Client: The target is the penicillinase repressor from Bacillota.

Target sequence: MKKLPRISQKEQDVLLVFWRDGGNLTASAIADKGDGLGINTVQAAVRNLLKKEYIEISDIVYSGTVLTRSYKPVISAEQYAAYQLQILKINAKNFSVSNFVEHFKENNELDCLKELK

Starting nanobody, numbered sequentially along the chain: EVQLVESGGGVVQPGRSLRLSCAASGFPFGNKYMHWVRQAPGKGLEWIGNIHPYLSPNYNPSLKSLVTISRDDSTNTLYLQMNSLRAEDTAIYYCARDLDTFDGQNDYLKLSWGKGTLVTVSS

Here is the predicted structure of the unmutated complex.
């Protein structure tokens, strides 16, 4: 499992747009699709996510007569979730995978796991 | 004093291959996206692809089968390999450094450009 740099809440919000809506997105498209994400916040988050290699510049496209960057995720939601679980497992001495699964059973949430794919 | 110097252009026959080079200096080459862009006579800019030191290259889908981008960080050199050249590949070819910036609230691309090298595909 490749180590993942820590990201901010704003950076995670931008990644969720990619993981939810998919495809190659410009910064403007991310801001339009995100709830409460301003363009300046998106631009700062995209720059940091590029540096952290969570996303990449996948295409250069025209916006009117001017070229702009289009991005796609390098790190999938599943990779991110697996890494976060592993971090918890390492840092929480009593973390149990079986108890983790039992939480879904006790809360009648097994179908949630099936729908997450 | 950022410098990007393309070389390897010239007149080639259709169907041949050509490798362009871009010598970079004056900036940290090993941590930036580098692009190849071309401009055919009377046409707008066409992005060919990019490369980052830690990721696989990305290509314009229309050119993906014809081009390969590589880099040599020990010599600060960017390369463009072009195969099966056609007359429509006649253009000035530029290497460019991504400036990792935006133009205000627009997401317009900001690049630092080389001088370009002319490729003419002619029988």
């Amino acid at each position: 499992m490749k180590k993942l740099p820590r990201i901010s809440q704003k950076e995670q919000d931008v990644l969720l747009v990619f993981w939810r809506d998919g495809g190659n997105l410009t910064a403007s498209a991310i801001a339009d699709k995100g709830d409460g994400l301003g363009i300046n916040t998106v631009q700062a988050a995209v720059r940091n996510l590029l540096k952290k290699e969570y996303i990449e510049i996948s295409d250069i496209v025209y916006s009117g007569t001017v070229l702009t960057r289009s991005y796609k995720p390098v790190i999938s939601a599943e990779q991110y979730a697996a890494y976060q679980l592993q971090i918890l497992k390492i840092n929480a001495k009593n973390f149990s995978v079986s108890n983790f699964v039992e939480h879904f059973k006790e809360n009648n949430e097994l179908d949630c796991l099936k729908e997450l794919k | 004093e950022v410098q990007l110097v393309e070389s390897g252009g010239g007149v080639v026959q259709p169907g041949r291959s050509l490798r362009l080079s871009c010598a970079a200096s004056g900036f940290p080459f090993g941590n930036k996206y580098m692009h190849w862009v071309r401009q055919a006579p009377g046409k707008g800019l066409e992005w060919i692809g990019n490369i980052h030191p830690y990721l696989s290259p990305n290509y314009n889908p229309s050119l993906k089968s014809l081009v390969t981008i590589s880099r040599d960080d020990s010599t600060n050199t960017l390369y463009l390999q072009m195969n099966s050249l056609r007359a429509e590949d006649t253009a000035i070819y530029y290497c460019a450094r991504d400036l990792d910036t935006f133009d205000g609230q627009n997401d317009y691309l900001k690049l630092s450009w080389g001088k370009g090298t002319l490729v003419t595909v002619s029988s």

Consultant: Every structure and outcome here reflects a computer prediction of the interface rather than a laboratory measurement.

Client: The first round makes the replacement Asp103→Pro in the binder's CDR3. The aspartate has no stable contact with the target. What happens?

Consultant: The variant underperforms badly in silico, and the starting design remains the baseline. It cannot be placed reliably on the target, so contacts offer no explanation. Proline restricts the backbone and removes an amide hydrogen, which may disrupt the shape of the loop.

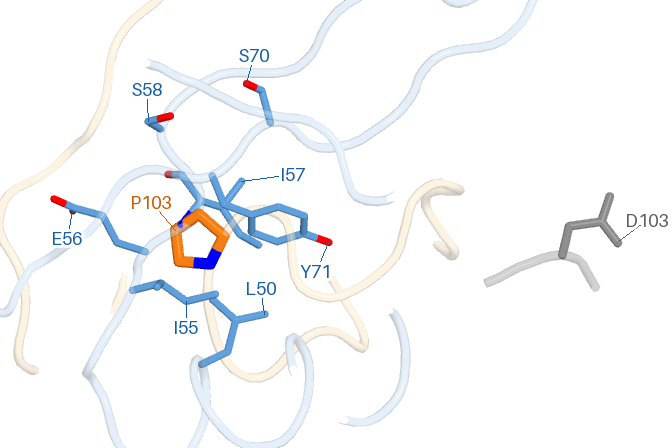
Asp103→Pro is overlaid on the baseline pose, with the old side chain gray, the new one orange, and target residues including Leu50, Ile57 and Tyr71 blue. Each close-up shows one of several predicted models, with close polar atoms joined by dashes; the text follows the consensus of the predictions, so the two can differ.

Client: Next is Tyr54→His/Asp98→Thr/Asp107→Ser. In CDR2, Tyr54 rests against target Glu53. In CDR3, Asp98 forms a salt bridge with target Arg69, and Asp107 hydrogen-bonds to target Ala27, Ser28 and Thr68.

Consultant: This combination underperforms by a wide margin, with no dependable predicted arrangement. Removing two well-connected carboxylates is a plausible cause, but the three replacements cannot be judged separately.

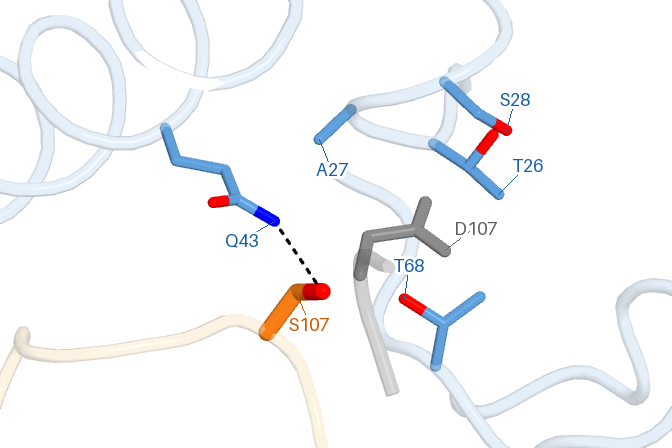
Asp107→Ser is shown with target Ala27, Ser28, Gln43 and Thr68.

Client: What about Asn58→Trp in CDR2? The asparagine hydrogen-bonds to target Glu56 and the Ile57 backbone, and lies against Ser58.

Consultant: It underperforms severely in silico, leaving the binder's position uncertain. A small amide suits hydrogen bonding along a target strand, and a bulky indole probably cannot fit there or reproduce those bonds.

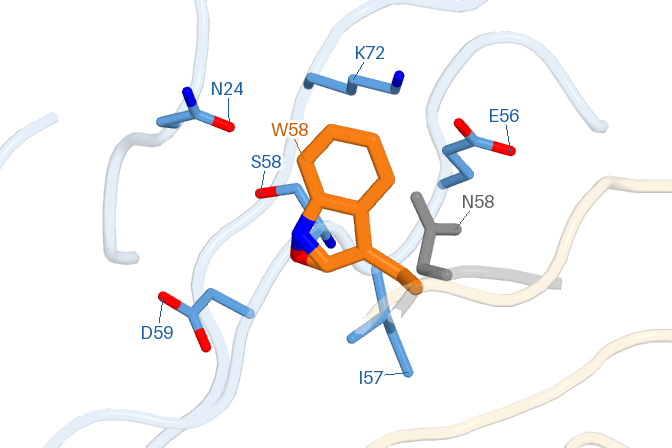
Asn58→Trp appears with target Glu56, Ile57, Ser58 and Lys72.

Client: Then comes Tyr33→Asp/Asp107→Ser/Tyr108→Pro. Tyr33, in CDR1, touches target Leu50 and Ile57 and hydrogen-bonds to the latter's backbone. Asp107 has the bonds I described, and its CDR3 neighbor Tyr108 meets target Val66.

Consultant: The trio falls far below the baseline, and the prediction settles on no trustworthy complex. Losing two aromatic contacts could matter, as could the proline. Asp107→Ser features in both triple variants so far, which makes it suspect without isolating its effect.

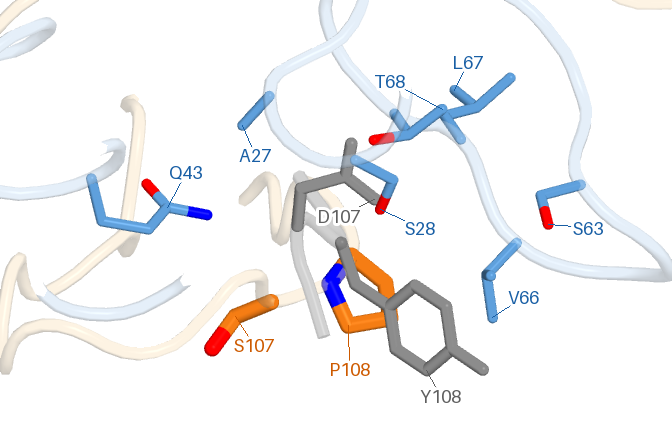
Asp107→Ser/Tyr108→Pro is shown with target Ala27, Ser28, Val66 and Thr68.

Client: How does Tyr33→Trp fare alone, at that same spot beside target Leu50 and Ile57?

Consultant: It too underperforms heavily in silico, with no reliable placement. Being aromatic seems insufficient here. The site probably suits tyrosine's size and its ability to reach the target backbone with a hydrogen bond.

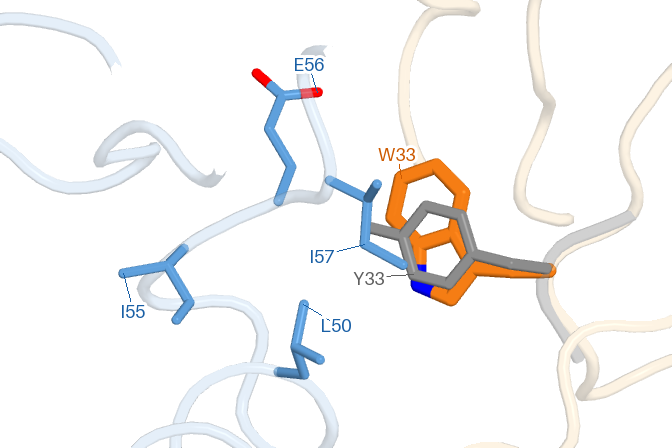
Tyr33→Trp is overlaid on the baseline pose with target Leu50, Ile55, Glu56 and Ile57.

Client: Now Asp100→Tyr/Thr101→Glu/Leu109→Phe, all in CDR3. The backbones of Asp100 and Thr101 hydrogen-bond to target Arg47 and Arg69, respectively. Leu109 sits against target Ile60, Leu67, Thr68 and Arg69, with a backbone bond to Leu67.

Consultant: This set outperforms the start in silico and becomes the baseline. Tyr100 lies against Arg47 and Leu50 on a target helix, Glu101 only grazes Arg47, and Phe109 keeps leucine's four neighbors, though the backbone bond is absent here. Binder Tyr33 and Leu55 gain contact with target Glu56, while Gly104 and Gln105 lose target Gln43 and Ile39, respectively. The two rings may cover nonpolar surface more fully, but no single replacement can take the credit.

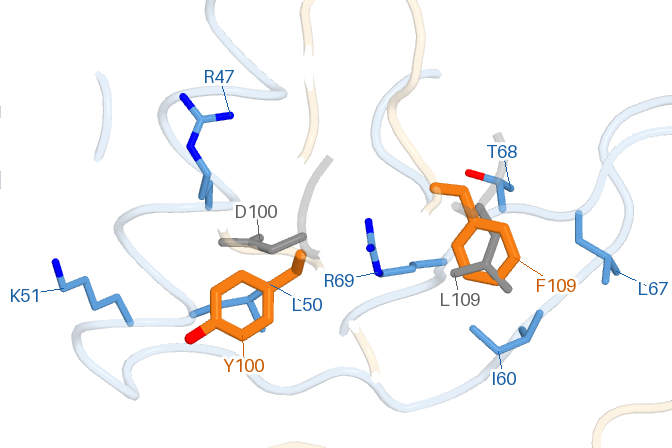
Asp100→Tyr/Leu109→Phe appears with target Arg47, Leu50, Ile60, Leu67 and Arg69.

Client: On that baseline comes Leu99→Asp in CDR3. The leucine only brushes target Arg69.

Consultant: The aspartate outperforms it in silico and is carried forward. It also just brushes Arg69, while binder Asp98 gains contact with target Ile57. Direct contacts explain little. Extra negative charge near the arginine may help, although Asp99 shows no salt bridge.

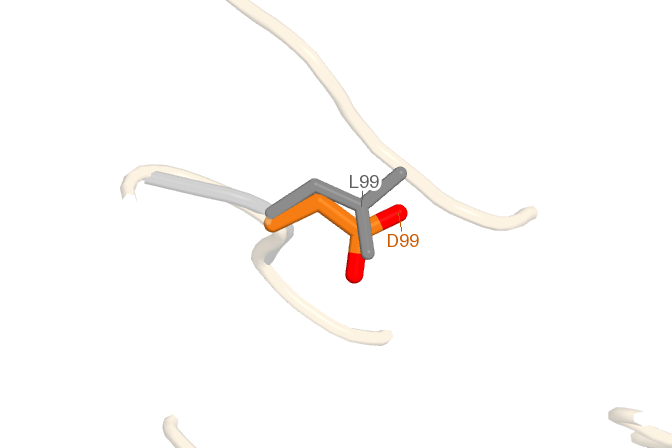
Leu99→Asp is shown with no target residue close enough to be drawn.

Client: And Leu111→Pro? This CDR3 leucine makes no lasting contact with the target.

Consultant: Here the variant outperforms in silico, so Pro111 joins the baseline. The proline makes no lasting contact either, but the loop's contacts shift. Binder Tyr100 reaches target Arg69, and Gly104 and Asp107 gain hydrogen bonds to target Arg47 and Ala27, respectively. Meanwhile, binder Tyr108 loses target Gln43, and Phe109 and Lys110 lose contacts with Arg69. Proline may act indirectly, by favoring a loop shape that suits the target.

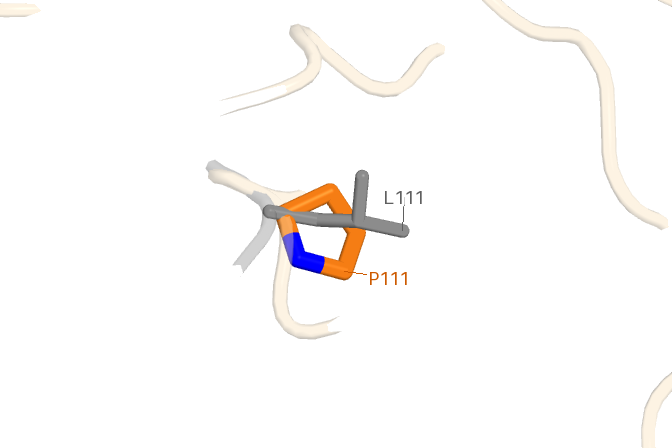
Leu111→Pro is shown with no target residue within drawing range.

Client: What does Asp103→Gln do? In the current baseline, Asp103 forms a salt bridge with target Arg69.

Consultant: The prediction is essentially level, so aspartate stays. Gln103 hydrogen-bonds to the same arginine, and target Thr68 gains bonds with binder Asp107 and contact with Phe109. A neutral polar partner seems adequate at this position.

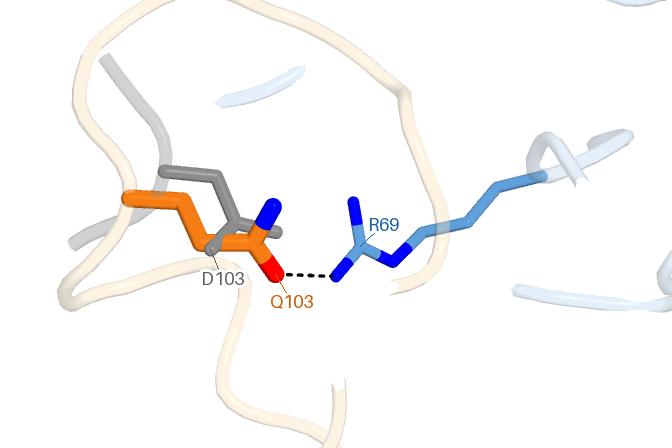
Asp103→Gln appears with target Arg69.

Client: Next door is Gly104→Asn. The glycine's backbone hydrogen-bonds to target Arg47.

Consultant: It roughly ties with the baseline and is not adopted. Asn104 loses the bond and only skims Arg47, while binder Asp107 again bonds to target Thr68. The glycine's bond appears dispensable or readily offset.

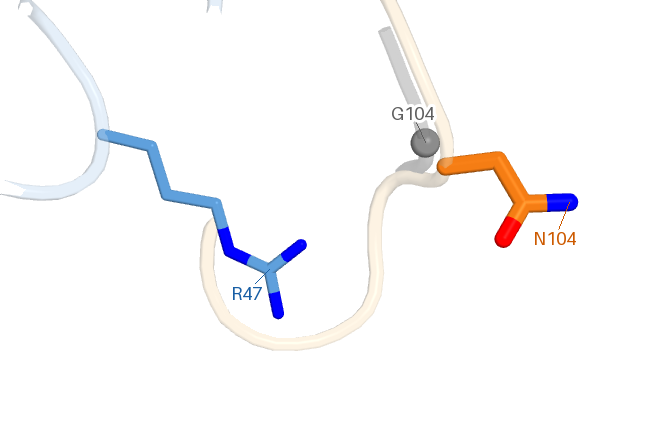
Gly104→Asn is shown with target Arg47.

Client: How about Tyr100→Phe? The tyrosine contacts target Arg47, Leu50 and Arg69.

Consultant: There is no appreciable change in silico, and the baseline stands. Phe100 keeps Leu50 and Arg69 and trades Arg47 for target Lys51. That suggests the hydroxyl contributes little here.

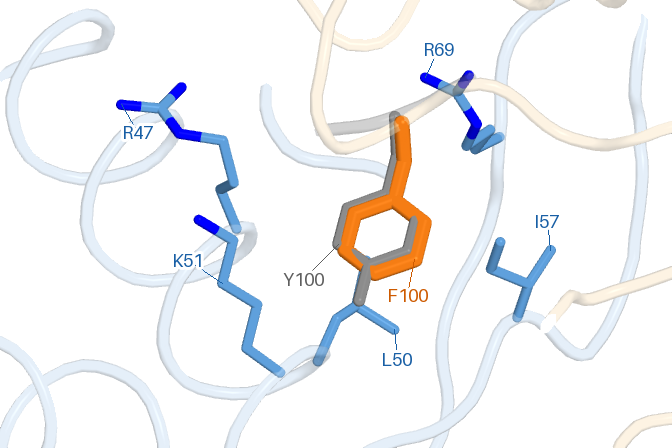
Tyr100→Phe appears with target Arg47, Leu50, Lys51 and Arg69.

Client: This round combines Tyr100→Phe/Asp103→Glu/Gln105→Phe. Tyr100 and Asp103 have the contacts just described, and Gln105, also in CDR3, lightly touches target Asn40, Gln43, Ala44 and Arg47.

Consultant: Together they about match the baseline, so none is kept. Phe100 meets target Leu50 and Lys51, and Phe105 rests on Ala44. Glu103 preserves the Arg69 salt bridge, and its backbone bonds to target Arg47 as binder Gly104 lets go. This stretch seems able to exchange contacts with little net effect.

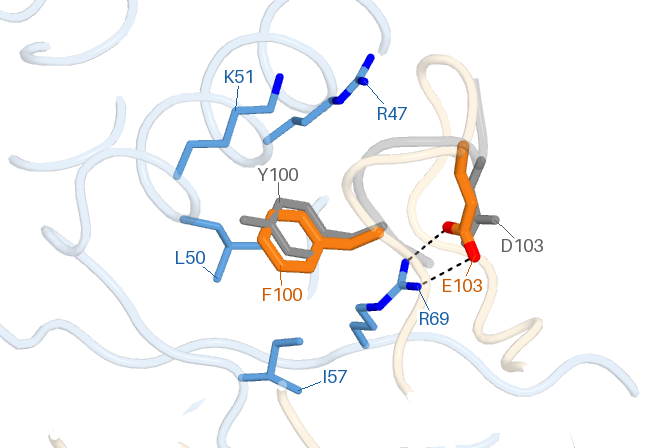
Tyr100→Phe/Asp103→Glu is shown with target Arg47, Leu50, Lys51 and Arg69.

Client: What happens with Phe109→Tyr? The phenylalanine lies against target Ile60 and Leu67, and in this baseline its backbone pairs with that of Leu67.

Consultant: Tyrosine underperforms in silico and is dropped. It keeps those contacts and adds target Thr68, while binder Asp107 gains bonds to Thr68 and loses its bond to target Ala27. The hydroxyl may be poorly suited to this nonpolar patch, or it may nudge the loop out of place.

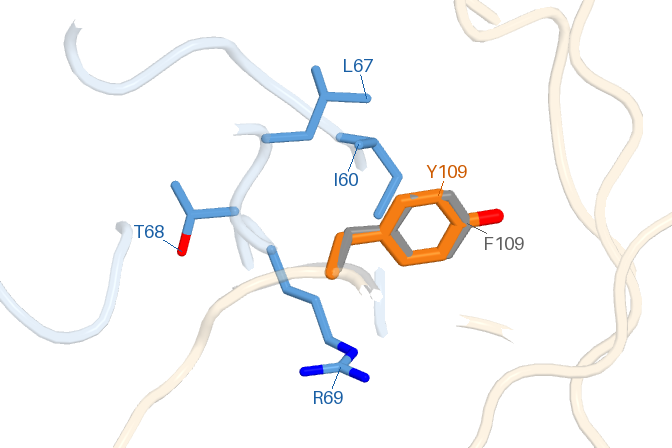
Phe109→Tyr appears with target Ile60, Leu67, Thr68 and Arg69.

Client: Now Asp107→Tyr. The aspartate touches target Ala27 and Thr68, hydrogen-bonds to the Ala27 backbone, and pairs backbone to backbone with Arg69.

Consultant: The variant underperforms sharply in silico. Tyr107 instead lies against target Gln43 and Arg47, hydrogen-bonding to the latter. Binder Phe109 gains target Thr68, but Tyr100 loses target Leu50, Asp103 loses its salt bridge, and Gly104 loses its bond. The short aspartate probably anchors the loop in a space that cannot take a ring.

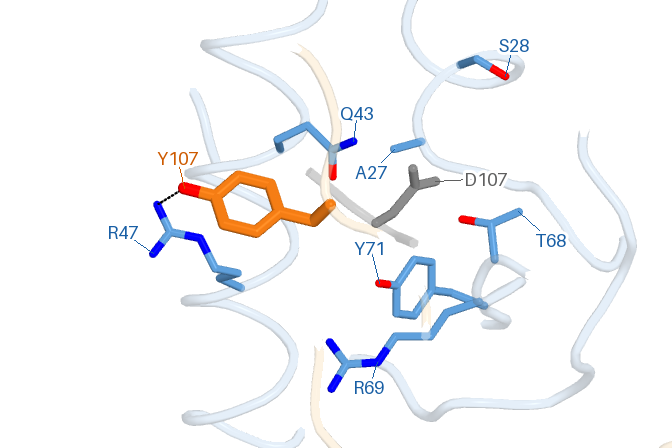
Asp107→Tyr is shown with target Ala27, Gln43, Arg47, Thr68 and Arg69.

Client: And Phe109→Met, replacing the ring that meets target Ile60 and Leu67?

Consultant: Methionine underperforms the baseline in silico. It retains both contacts and the backbone bond and adds target Arg69, while binder Trp113 reaches Leu67, so the contacts do not account for the decline. Taken with the tyrosine result, it suggests a preference for a rigid, wholly nonpolar ring.

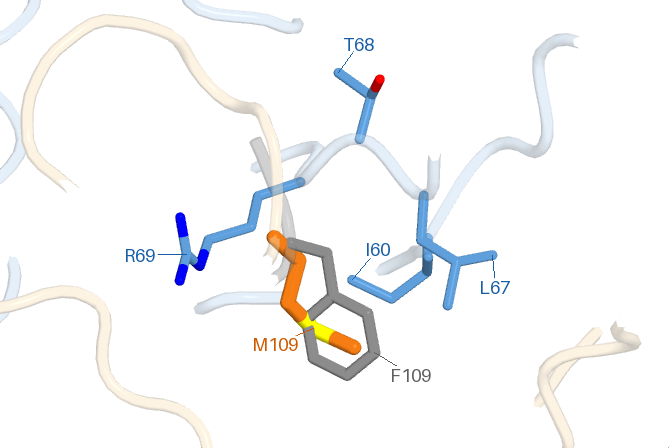
Phe109→Met appears with target Ile60, Leu67, Thr68 and Arg69.

Client: What about Gly104→Tyr, at the glycine whose backbone bonds to target Arg47?

Consultant: It comes out about even, and glycine stays. Tyr104 leans against Arg47 in place of the bond. Binder Asp103 loses its salt bridge, while Asp107 gains bonds to target Thr68. Since asparagine is tolerated too, this position probably has room to spare.

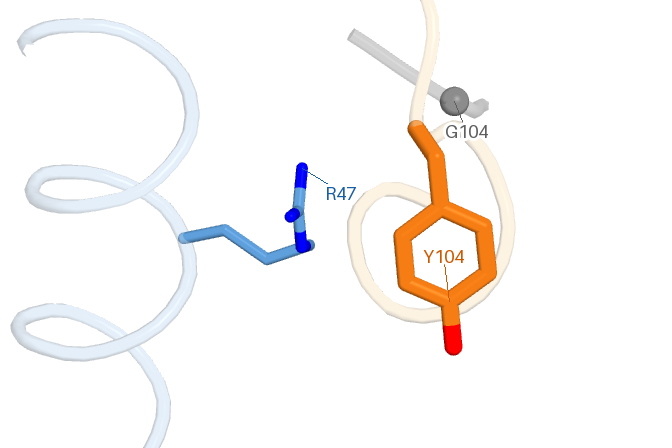
Gly104→Tyr is shown with target Arg47.

Client: Which design ranks highest overall?

Consultant: The one carrying Leu99→Asp/Asp100→Tyr/Thr101→Glu/Leu109→Phe/Leu111→Pro. It far outperforms the start in silico, and its interface is predicted with confidence.

Its sequence: EVQLVESGGGVVQPGRSLRLSCAASGFPFGNKYMHWVRQAPGKGLEWIGNIHPYLSPNYNPSLKSLVTISRDDSTNTLYLQMNSLRAEDTAIYYCARDDYEFDGQNDYFKPSWGKGTLVTVSS

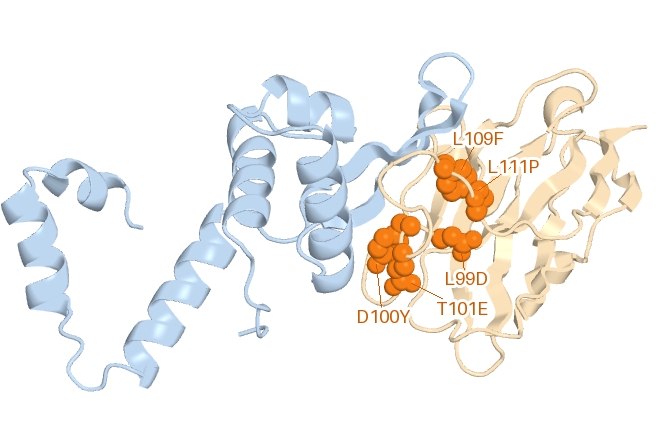
The whole final complex has the target in pale blue and the binder in pale orange, with side chains that differ from the start as orange spheres.

Client: So what does this target want from a binder?

Consultant: The predictions favor a close fit along two target strands. On the one spanning Glu56 to Ile60, binder Tyr33, Asn50 and Asn58 hydrogen-bond to the Ile57 backbone, while His35 and Trp47 cover Ile60. Of these, only positions 33 and 58 are varied, and both favor their original residues over tryptophan.

Along target Val66 to Arg69, the predictions favor a CDR3 with a short aspartate at 107, reaching to target Ala27, and phenylalanine at 109 against Ile60 and Leu67. Binder Asp98 pairs with target Arg69, and Tyr108 covers Val66, though neither is varied alone. At binder position 100, either tyrosine or phenylalanine suits the target helix around Leu50. Asp99 and Pro111 are favored despite little or no direct contact, perhaps through charge and loop shape.

Binder positions 103 to 105 accept several replacements without predicted gain, so added contact alone is a poor guide. The predictions argue against proline at 103, tryptophan at 33 or 58, tyrosine at 107, tyrosine or methionine at 109, and removing several anchoring side chains at once.